Substitutions in a minibinder against a Massilia DUF695 protein

The starting design is an 87-residue minibinder that lays its third strand alongside a strand of the target, with two helices and the loop between them covering the neighbouring surface. The target is a DUF695 domain-containing protein from an unclassified Massilia, and the sequence here may be just one domain of it.

Target sequence: MQQVTKHLPVTCLEEAGESWYRGLDSNASEYLLARVNLAAERWAAHPLLDIRLNVATLFNQANPGGKPDEQENSEVEMIGQKIYAYLKDAGPVLHVATFTTGILKEWVFYLGNRQAVPAIHEKIQSEIRSHDVECAGQSDPAWKEFAAILSKCHIRKNVHS

Starting binder: MIYEFISGNKRVIIEKSDKGHIYLWRYDDDDDDEDDEIDFFLEVFKKLDKIPEFTEKETKKAKIALLLAFGSFRLSKEDLKKLIKKI

A model of the two together, with the target as the first chain:
Amino acid sequence: MQQVTKHLPVTCLEEAGESWYRGLDSNASEYLLARVNLAAERWAAHPLLDIRLNVATLFNQANPGGKPDEQENSEVEMIGQKIYAYLKDAGPVLHVATFTTGILKEWVFYLGNRQAVPAIHEKIQSEIRSHDVECAGQSDPAWKEFAAILSKCHIRKNVHS
Amino acid sequence: MIYEFISGNKRVIIEKSDKGHIYLWRYDDDDDDEDDEIDFFLEVFKKLDKIPEFTEKETKKAKIALLLAFGSFRLSKEDLKKLIKKI
């Protein structure tokens, strides 16, 4: 017996809205800032967003245990915006989380066009000479990683309070 | 070149291009047992140092990609700091 599940059309992704939670696990001498798009929850398990892609850039001026260099962090943020723009051009995609330490910045996307990712990664690597950009993918149709991120951020929020 | 790491239902594939680009794909059922998942991650992380065809830079890239596949958020601040030093 087939189950019918209703999902928003991906043409509505531009209107999905954003609601960014910020969880800071440290003071100025500590290192984990999480930004999580809570509005992405309504898209969870969408059949056209069944691929999780994690992307990261290592800071050249790494500051283990501390905050990233502020100017370099801004430059790296622009790299992330470029990555997201290329992913959007290739198909449905949603940026669901960003993690920042003094060592790296990591973006988490859910997307549908898995086949475009290797070419986009190569294009970014050729265009961005200031930083190494690495990525890894997984089929995650249930959005289990996003659920784990939501759970972890709640735990960290409770610890800080 | 394709390198495959398997433990039970957990599987990681690493592709290395002729240009040294590293692309990693994780194929596991999203099983509930976080301890098994972390054990597999650590096992693969250790084995990446033993691939004779990888340059030091390629090993670094593969370790970063592996961390991304399992999520940096799953590690304590201390563990992440230690692992990054080994990259």
């Amino acid at each position: 017996m087939q189950q019918v599940t209703k999902h928003l059309p991906v043409t509505c992704l531009e209107e999905a809205g954003e609601s960014w939670y910020r969880g800071l696990d440290s003071n100025a001498s500590e290192y984990l800032l999480a930004r999580v798009n809570l509005a992405a929850e309504r898209w969870a398990a969408h059949p056209l967003l069944d691929i999780r892609l994690n992307v990261a850039t290592l800071f050249n001026q790494a500051n283990p245990g501390g905050k990233p260099d502020e100017q370099e962090n801004s430059e790296v943020e622009m790299i992330g915006q470029k990555i997201y723009a290329y992913l959007k051009d290739a198909g449905p995609v949603l940026h669901v989380a960003t993690f920042t330490t003094g060592i790296l910045k990591e973006w988490v996307f859910y997307l549908g066009n898995r086949q475009a990712v290797p070419a986009i990664h190569e294009k970014i690597q050729s265009e961005i000479r200031s930083h190494d950009v690495e990525c890894a993918g997984q089929s995650d149709p249930a959005w289990k990683e996003f659920a784990a991120i939501l759970s972890k951020c709640h735990i960290r929020k409770n610890v800080h309070s | 070149m394709i390198y495959e790491f398997i433990s039970g239902n957990k599987r990681v594939i690493i592709e290395k291009s002729d240009k040294g680009h590293i692309y990693l794909w994780r194929y596991d059922d999203d099983d509930d047992d976080e301890d098994d998942e972390i054990d597999f991650f650590l096992e693969v992380f250790k084995k990446l140092d033993k691939i004779p065809e990888f340059t030091e830079k390629e090993t670094k890239k593969a370790k970063i990609a592996l961390l991304l596949a399992f999520g940096s958020f799953r590690l304590s601040k201390e563990d992440l700091k230690k692992l990054i030093k080994k990259i």

On strand 3, binder L24 and R26 make backbone hydrogen bonds with target G137, while binder Y23 and W25 reach the target helix carrying R114, V117 and P118. Helix 2 sets binder I64 and L68 against the target's strands. In the following loop, binder F73 lies among target F99, E145, A148, I149 and K152, and helix 3 meets target D25, P64 and I103.

All structures and effects below come from a structure prediction model, so real binding could differ. Each step modifies the incumbent, meaning the best design so far.

1. D30K is predicted to leave the stability of the complex about the same. The aspartate, in the binder loop after strand 3, rests against target K144 and shares a hydrogen bond with it involving the backbone. Lysine finds no lasting partner. Since even a charge reversal is tolerated, that contact probably contributes little. The starting design remains the incumbent.

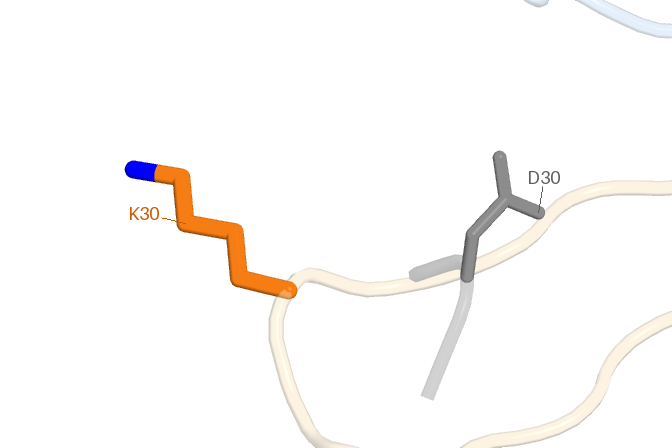
D30K with the old binder overlaid on the new pose, the old side chain gray and the new one orange; target residues, blue in close-ups, are too distant to appear here. Here and below, any dashes link polar atoms that lie close in one sampled model; only those that persist from model to model count as bonds in the text.

2. W25R+R26M is predicted to destabilize the complex and is dropped. Binder W25 lies against target I51, R114, G137 and Q138, whereas arginine only grazes R114, which shares its charge. Methionine at 26 removes a positive charge near target R52, but the backbone bond to G137 disappears, and binder Y23 and L24 lose packing too. The strand seems to loosen as a whole, though the blame cannot be divided between the substitutions.

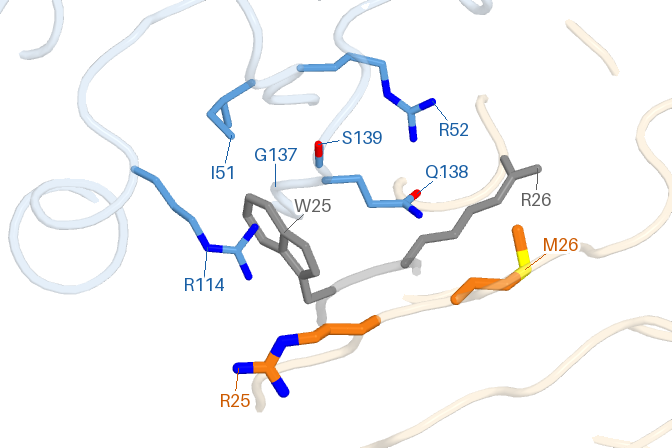
W25R+R26M with target I51, R52, R114, G137, Q138 and S139.

3. With W25S+D31Q, the prediction is a less stable complex, so the incumbent stays. Serine hydrogen bonds to target R114 but cannot cover the surface that the indole ring did. Binder position 31 gives up only a faint touch on target K144, and binder F73 parts from target K152. Lost tryptophan packing is the likelier cause and would fit step 2, but neither step isolates it.

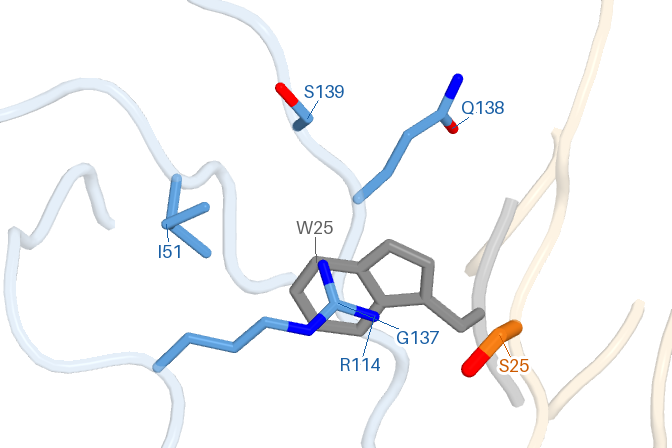
W25S with target I51, R114, G137, Q138 and S139.

4. L24Y is expected to destabilize the complex and is not kept. Like leucine, tyrosine sits against target A136 and keeps the backbone bond to G137. The differences are next door, where binder Y23 loses target V117 and binder W25 loses target I51. The larger ring may nudge the strand out of its seat.

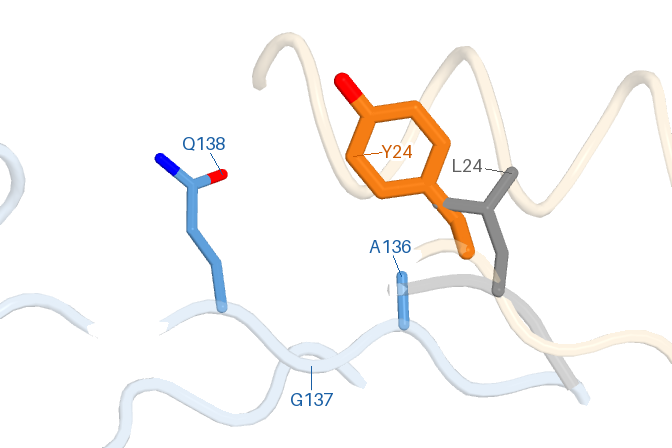
L24Y beside target A136, G137 and Q138.

5. Y23I is predicted to stabilize the complex greatly and becomes the incumbent. Isoleucine keeps target V117 and P118 and trades side-chain contact with C135 for H121. Binder L24 gains a backbone bond to target C135, binder W25 reaches target V117, and binder K57 forms a salt bridge with target D132, while contacts to target Q138 and N54 are lost. A compact, beta-branched side chain suits a strand, and here it plausibly lets the two backbones pair more closely.

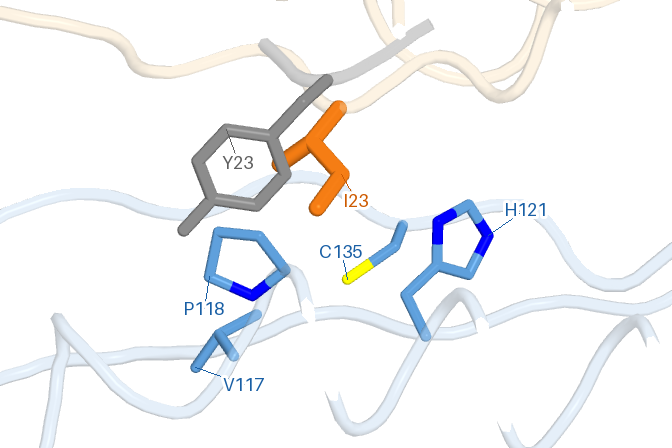
Y23I among target V117, P118, H121 and C135.

6. K77R makes no appreciable difference to predicted stability and is not carried forward. In the incumbent, this helix 3 lysine leans on target E30. Arginine instead forms a salt bridge with target D25 and touches A28, apparently exchanging one surface interaction for another of similar worth.

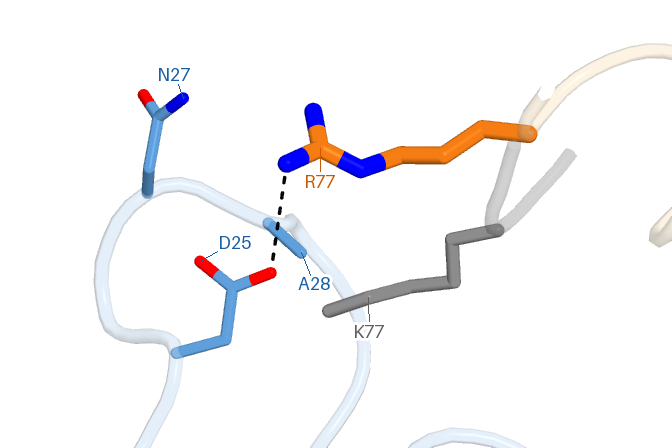
K77R near target D25, N27 and A28, with the old binder overlaid on the new pose.

7. I64D+L68E is predicted to destabilize the complex severely and is discarded. Binder I64 had covered target L58 and E134, and binder L68 had covered target N54, V55, A56, E106, E134 and C135. The variant cannot be placed reliably, so its contacts are unknown. Putting two carboxylates on a partly hydrophobic patch beside two glutamates probably incurs both desolvation and repulsion, though their separate effects are untested.

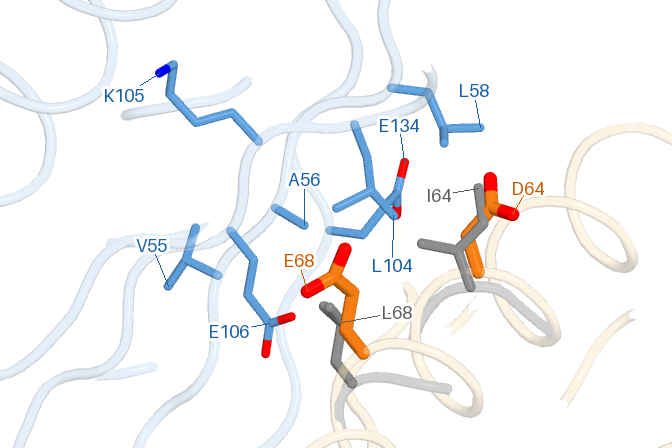
I64D+L68E overlaid on the earlier design's pose, with target residues including V55, A56, L58, E106 and E134.

8. F70Y is predicted to stabilize the complex, and it joins Y23I in the incumbent. The helix 2 phenylalanine has no consistent target contact, and tyrosine merely brushes target E145. Elsewhere, binder I23 picks up target C135, and binder L68 regains a backbone hydrogen bond with target N54. The direct contact explains little, so the benefit may come from a small change in how the binder sits.

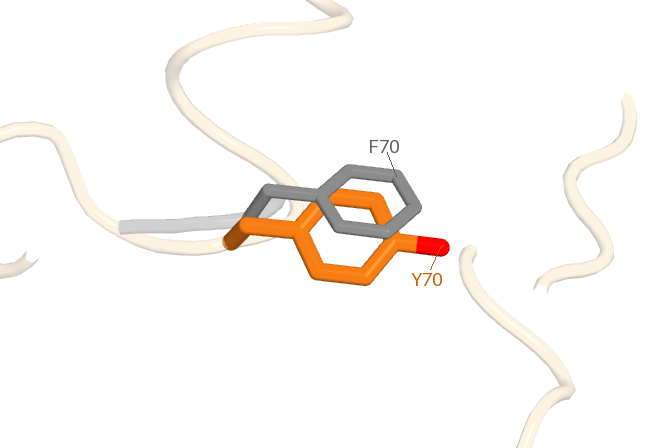
F70Y, with no target residue near enough to draw.

9. A large predicted destabilization follows I64L+F73K, and the pair is rejected. Leucine at 64 still meets target L58 and E134. Lysine at 73, however, abandons the whole site around target F99, A148 and I149 and ends up near the like charge of target R52. The salt bridge from binder K61 to target E134 also breaks. The contacts point to the missing aromatic ring, although I64L is never tested alone.

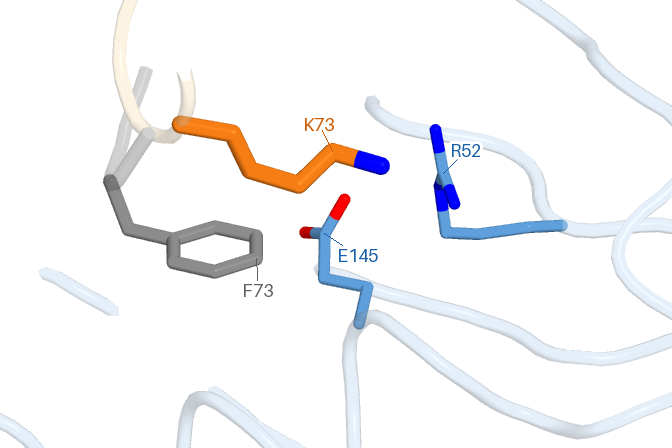
F73K with target R52 and E145, the old binder overlaid on the new pose.

10. K81R is predicted to destabilize the complex, so lysine stays in helix 3. Either side chain forms a salt bridge with target E30, leaving no local explanation. The losses are distant: binder K19, W25 and D28 give up contacts with target E122, I51 and Q138 respectively, which may reflect a shift in the overall pose.

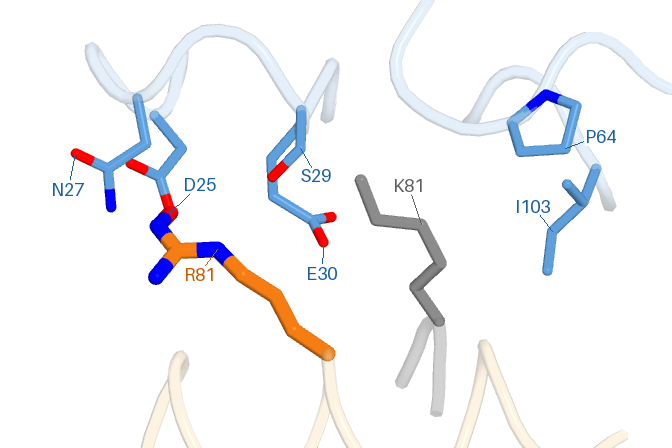
K81R with target D25, N27, S29, E30, P64 and I103.

11. For R74Q, the model expects a destabilized complex, and the incumbent is unchanged. This loop arginine forms a salt bridge with target E145, which neutral glutamine hardly reaches. Binder H21, W25 and D28 also lose contacts. The charge pair probably helps secure the loop that carries binder F73.

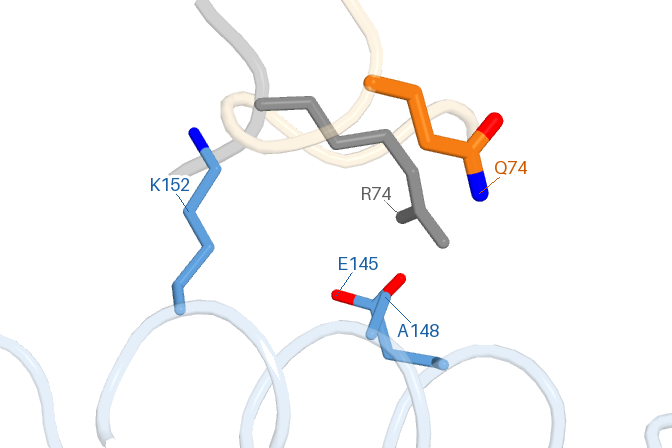
R74Q near target E145, A148 and K152.

12. H21N lowers the predicted stability of the complex and is set aside. The strand 3 histidine spans target E122 and Q125, while asparagine reaches only Q125. Binder W25 again loses target I51, and binder D28 its bond to target Q138. The imidazole ring may simply cover this target helix better than a small amide can.

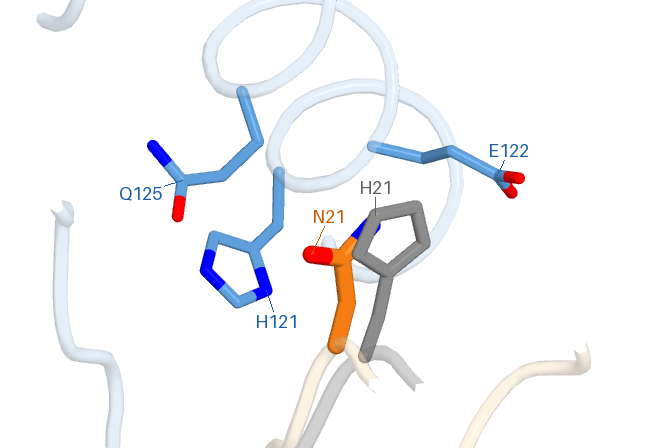
H21N beside target H121, E122 and Q125.

13. L24A+K77Q is predicted to stabilize the complex, and both substitutions enter the incumbent. Alanine gives up packing against target A136 but retains the backbone bond to G137. Glutamine stays against target E30, without the hydrogen bond to its backbone or the salt bridge to target D25 that lysine makes by this stage. New hydrogen bonds link binder H21 to target Q125 and binder F73 to target E106, and binder L80 meets target I103, while contacts with target N54 and A148 lapse. A small residue at 24 may let the strand settle, consistent with step 4, but either substitution could be responsible.

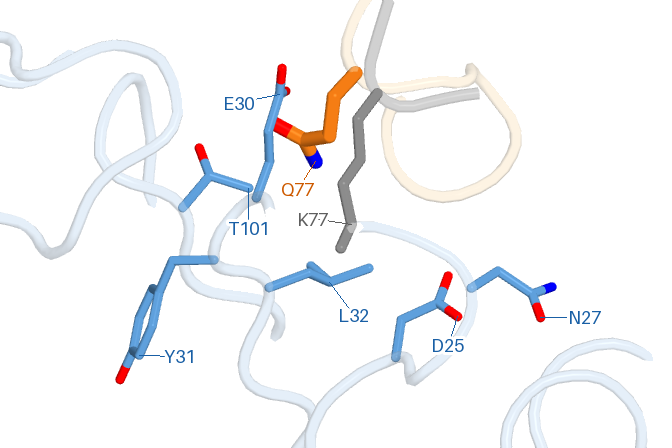
K77Q with target D25, N27, E30, Y31, L32 and T101.

14. I22V is essentially neutral for predicted stability and is not adopted. Both side chains only skim target H121, E134 and C135, so removing a methyl group from this strand 3 position probably matters little to the interface. Binder F73 regains target A148 but loses its hydrogen bond to target E106.

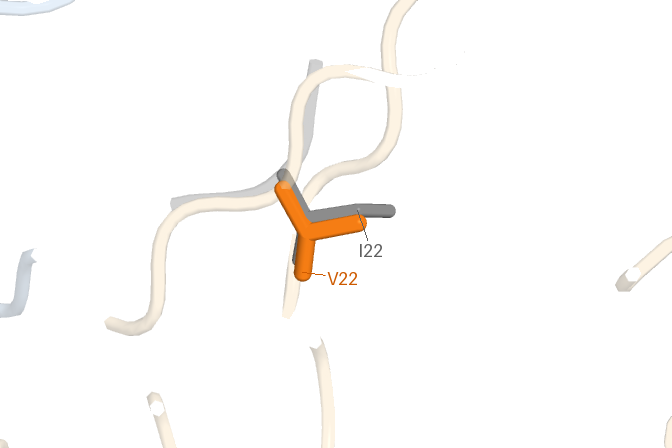
I22V, with no target residue within drawing distance.

15. Predicted stability holds about level with L68M, and the incumbent keeps leucine. Methionine retains target A56, E106 and C135, loses E134, and adds N54, V55, A136 and a backbone hydrogen bond with R52. Meanwhile binder H21 moves from target Q125 toward P118 and H121, and binder I23 loses target V117. The site appears to accept either hydrophobic side chain, and the wider reach brings no net gain.

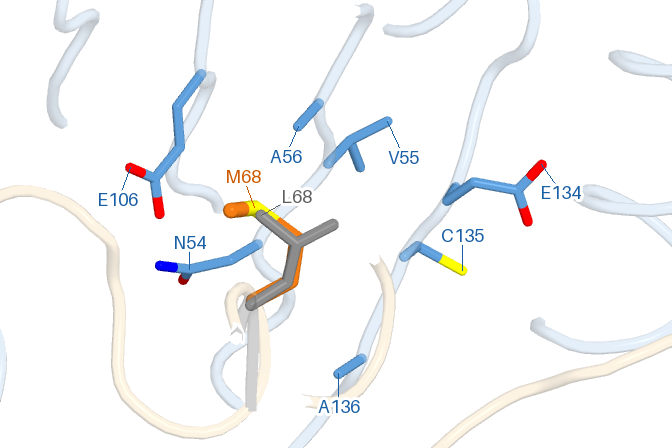
L68M among target N54, V55, A56, E106, E134, C135 and A136.

16. D28F is predicted to destabilize the complex and is left out. The loop aspartate lightly touches target Q138, whereas phenylalanine finds no steady partner. The contacts that binder H21, F73 and L80 gained in step 13 vanish, although binder L68 and F73 recover some packing. A hydrophobic ring may be ill suited to this acidic loop, but the contacts offer no clear mechanism.

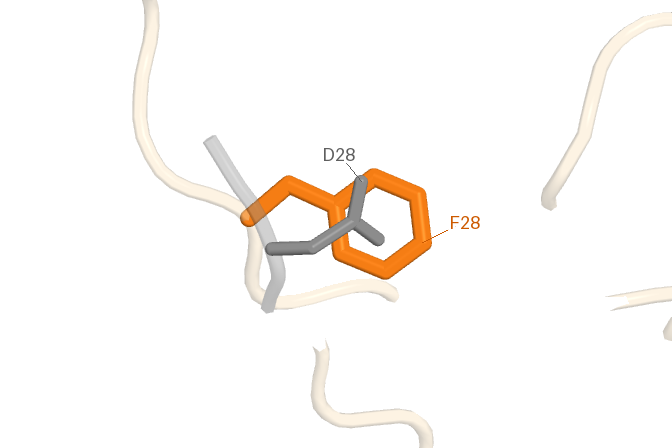
D28F, with no target residue close enough to show.

The best design overall carries Y23I+L24A+F70Y+K77Q. It is predicted to form a far more stable complex than the starting design, and its interface is modelled with confidence.

Final binder: MIYEFISGNKRVIIEKSDKGHIIAWRYDDDDDDEDDEIDFFLEVFKKLDKIPEFTEKETKKAKIALLLAYGSFRLSQEDLKKLIKKI

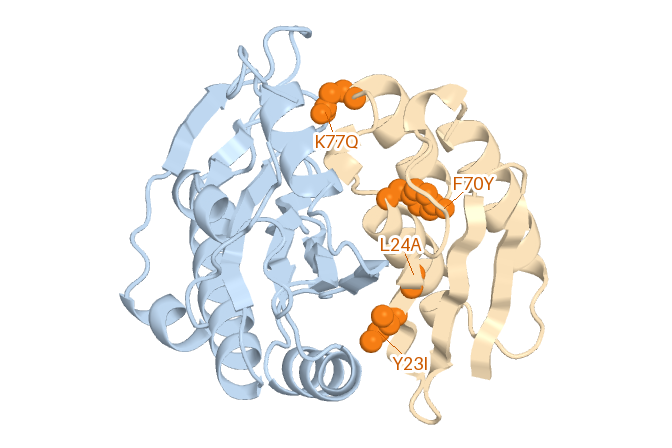
The whole final complex, with the target pale blue, the binder pale orange and the side chains that differ from the start as orange spheres.

The predictions favor a binder strand that pairs with target G137 through the backbone of positions 24 and 26. Along that strand, they prefer histidine at 21, tryptophan at 25 against target I51 and R114, and, most clearly, isoleucine over tyrosine at 23, facing target V117, P118 and H121. Alanine suffices at 24, at least alongside glutamine at 77.

Beyond the strand, they favor hydrophobic side chains at binder 64 and 68 over target L58 and A56, tyrosine at 70, and an aromatic ring at 73 against target F99 and I149. Arginine at 74 suits target E145, and lysine at 81 suits target E30. They disfavor an aromatic ring at binder 24 or 28 and, on the evidence of paired substitutions, acids at 64 and 68 or polar replacements for binder W25 and F73.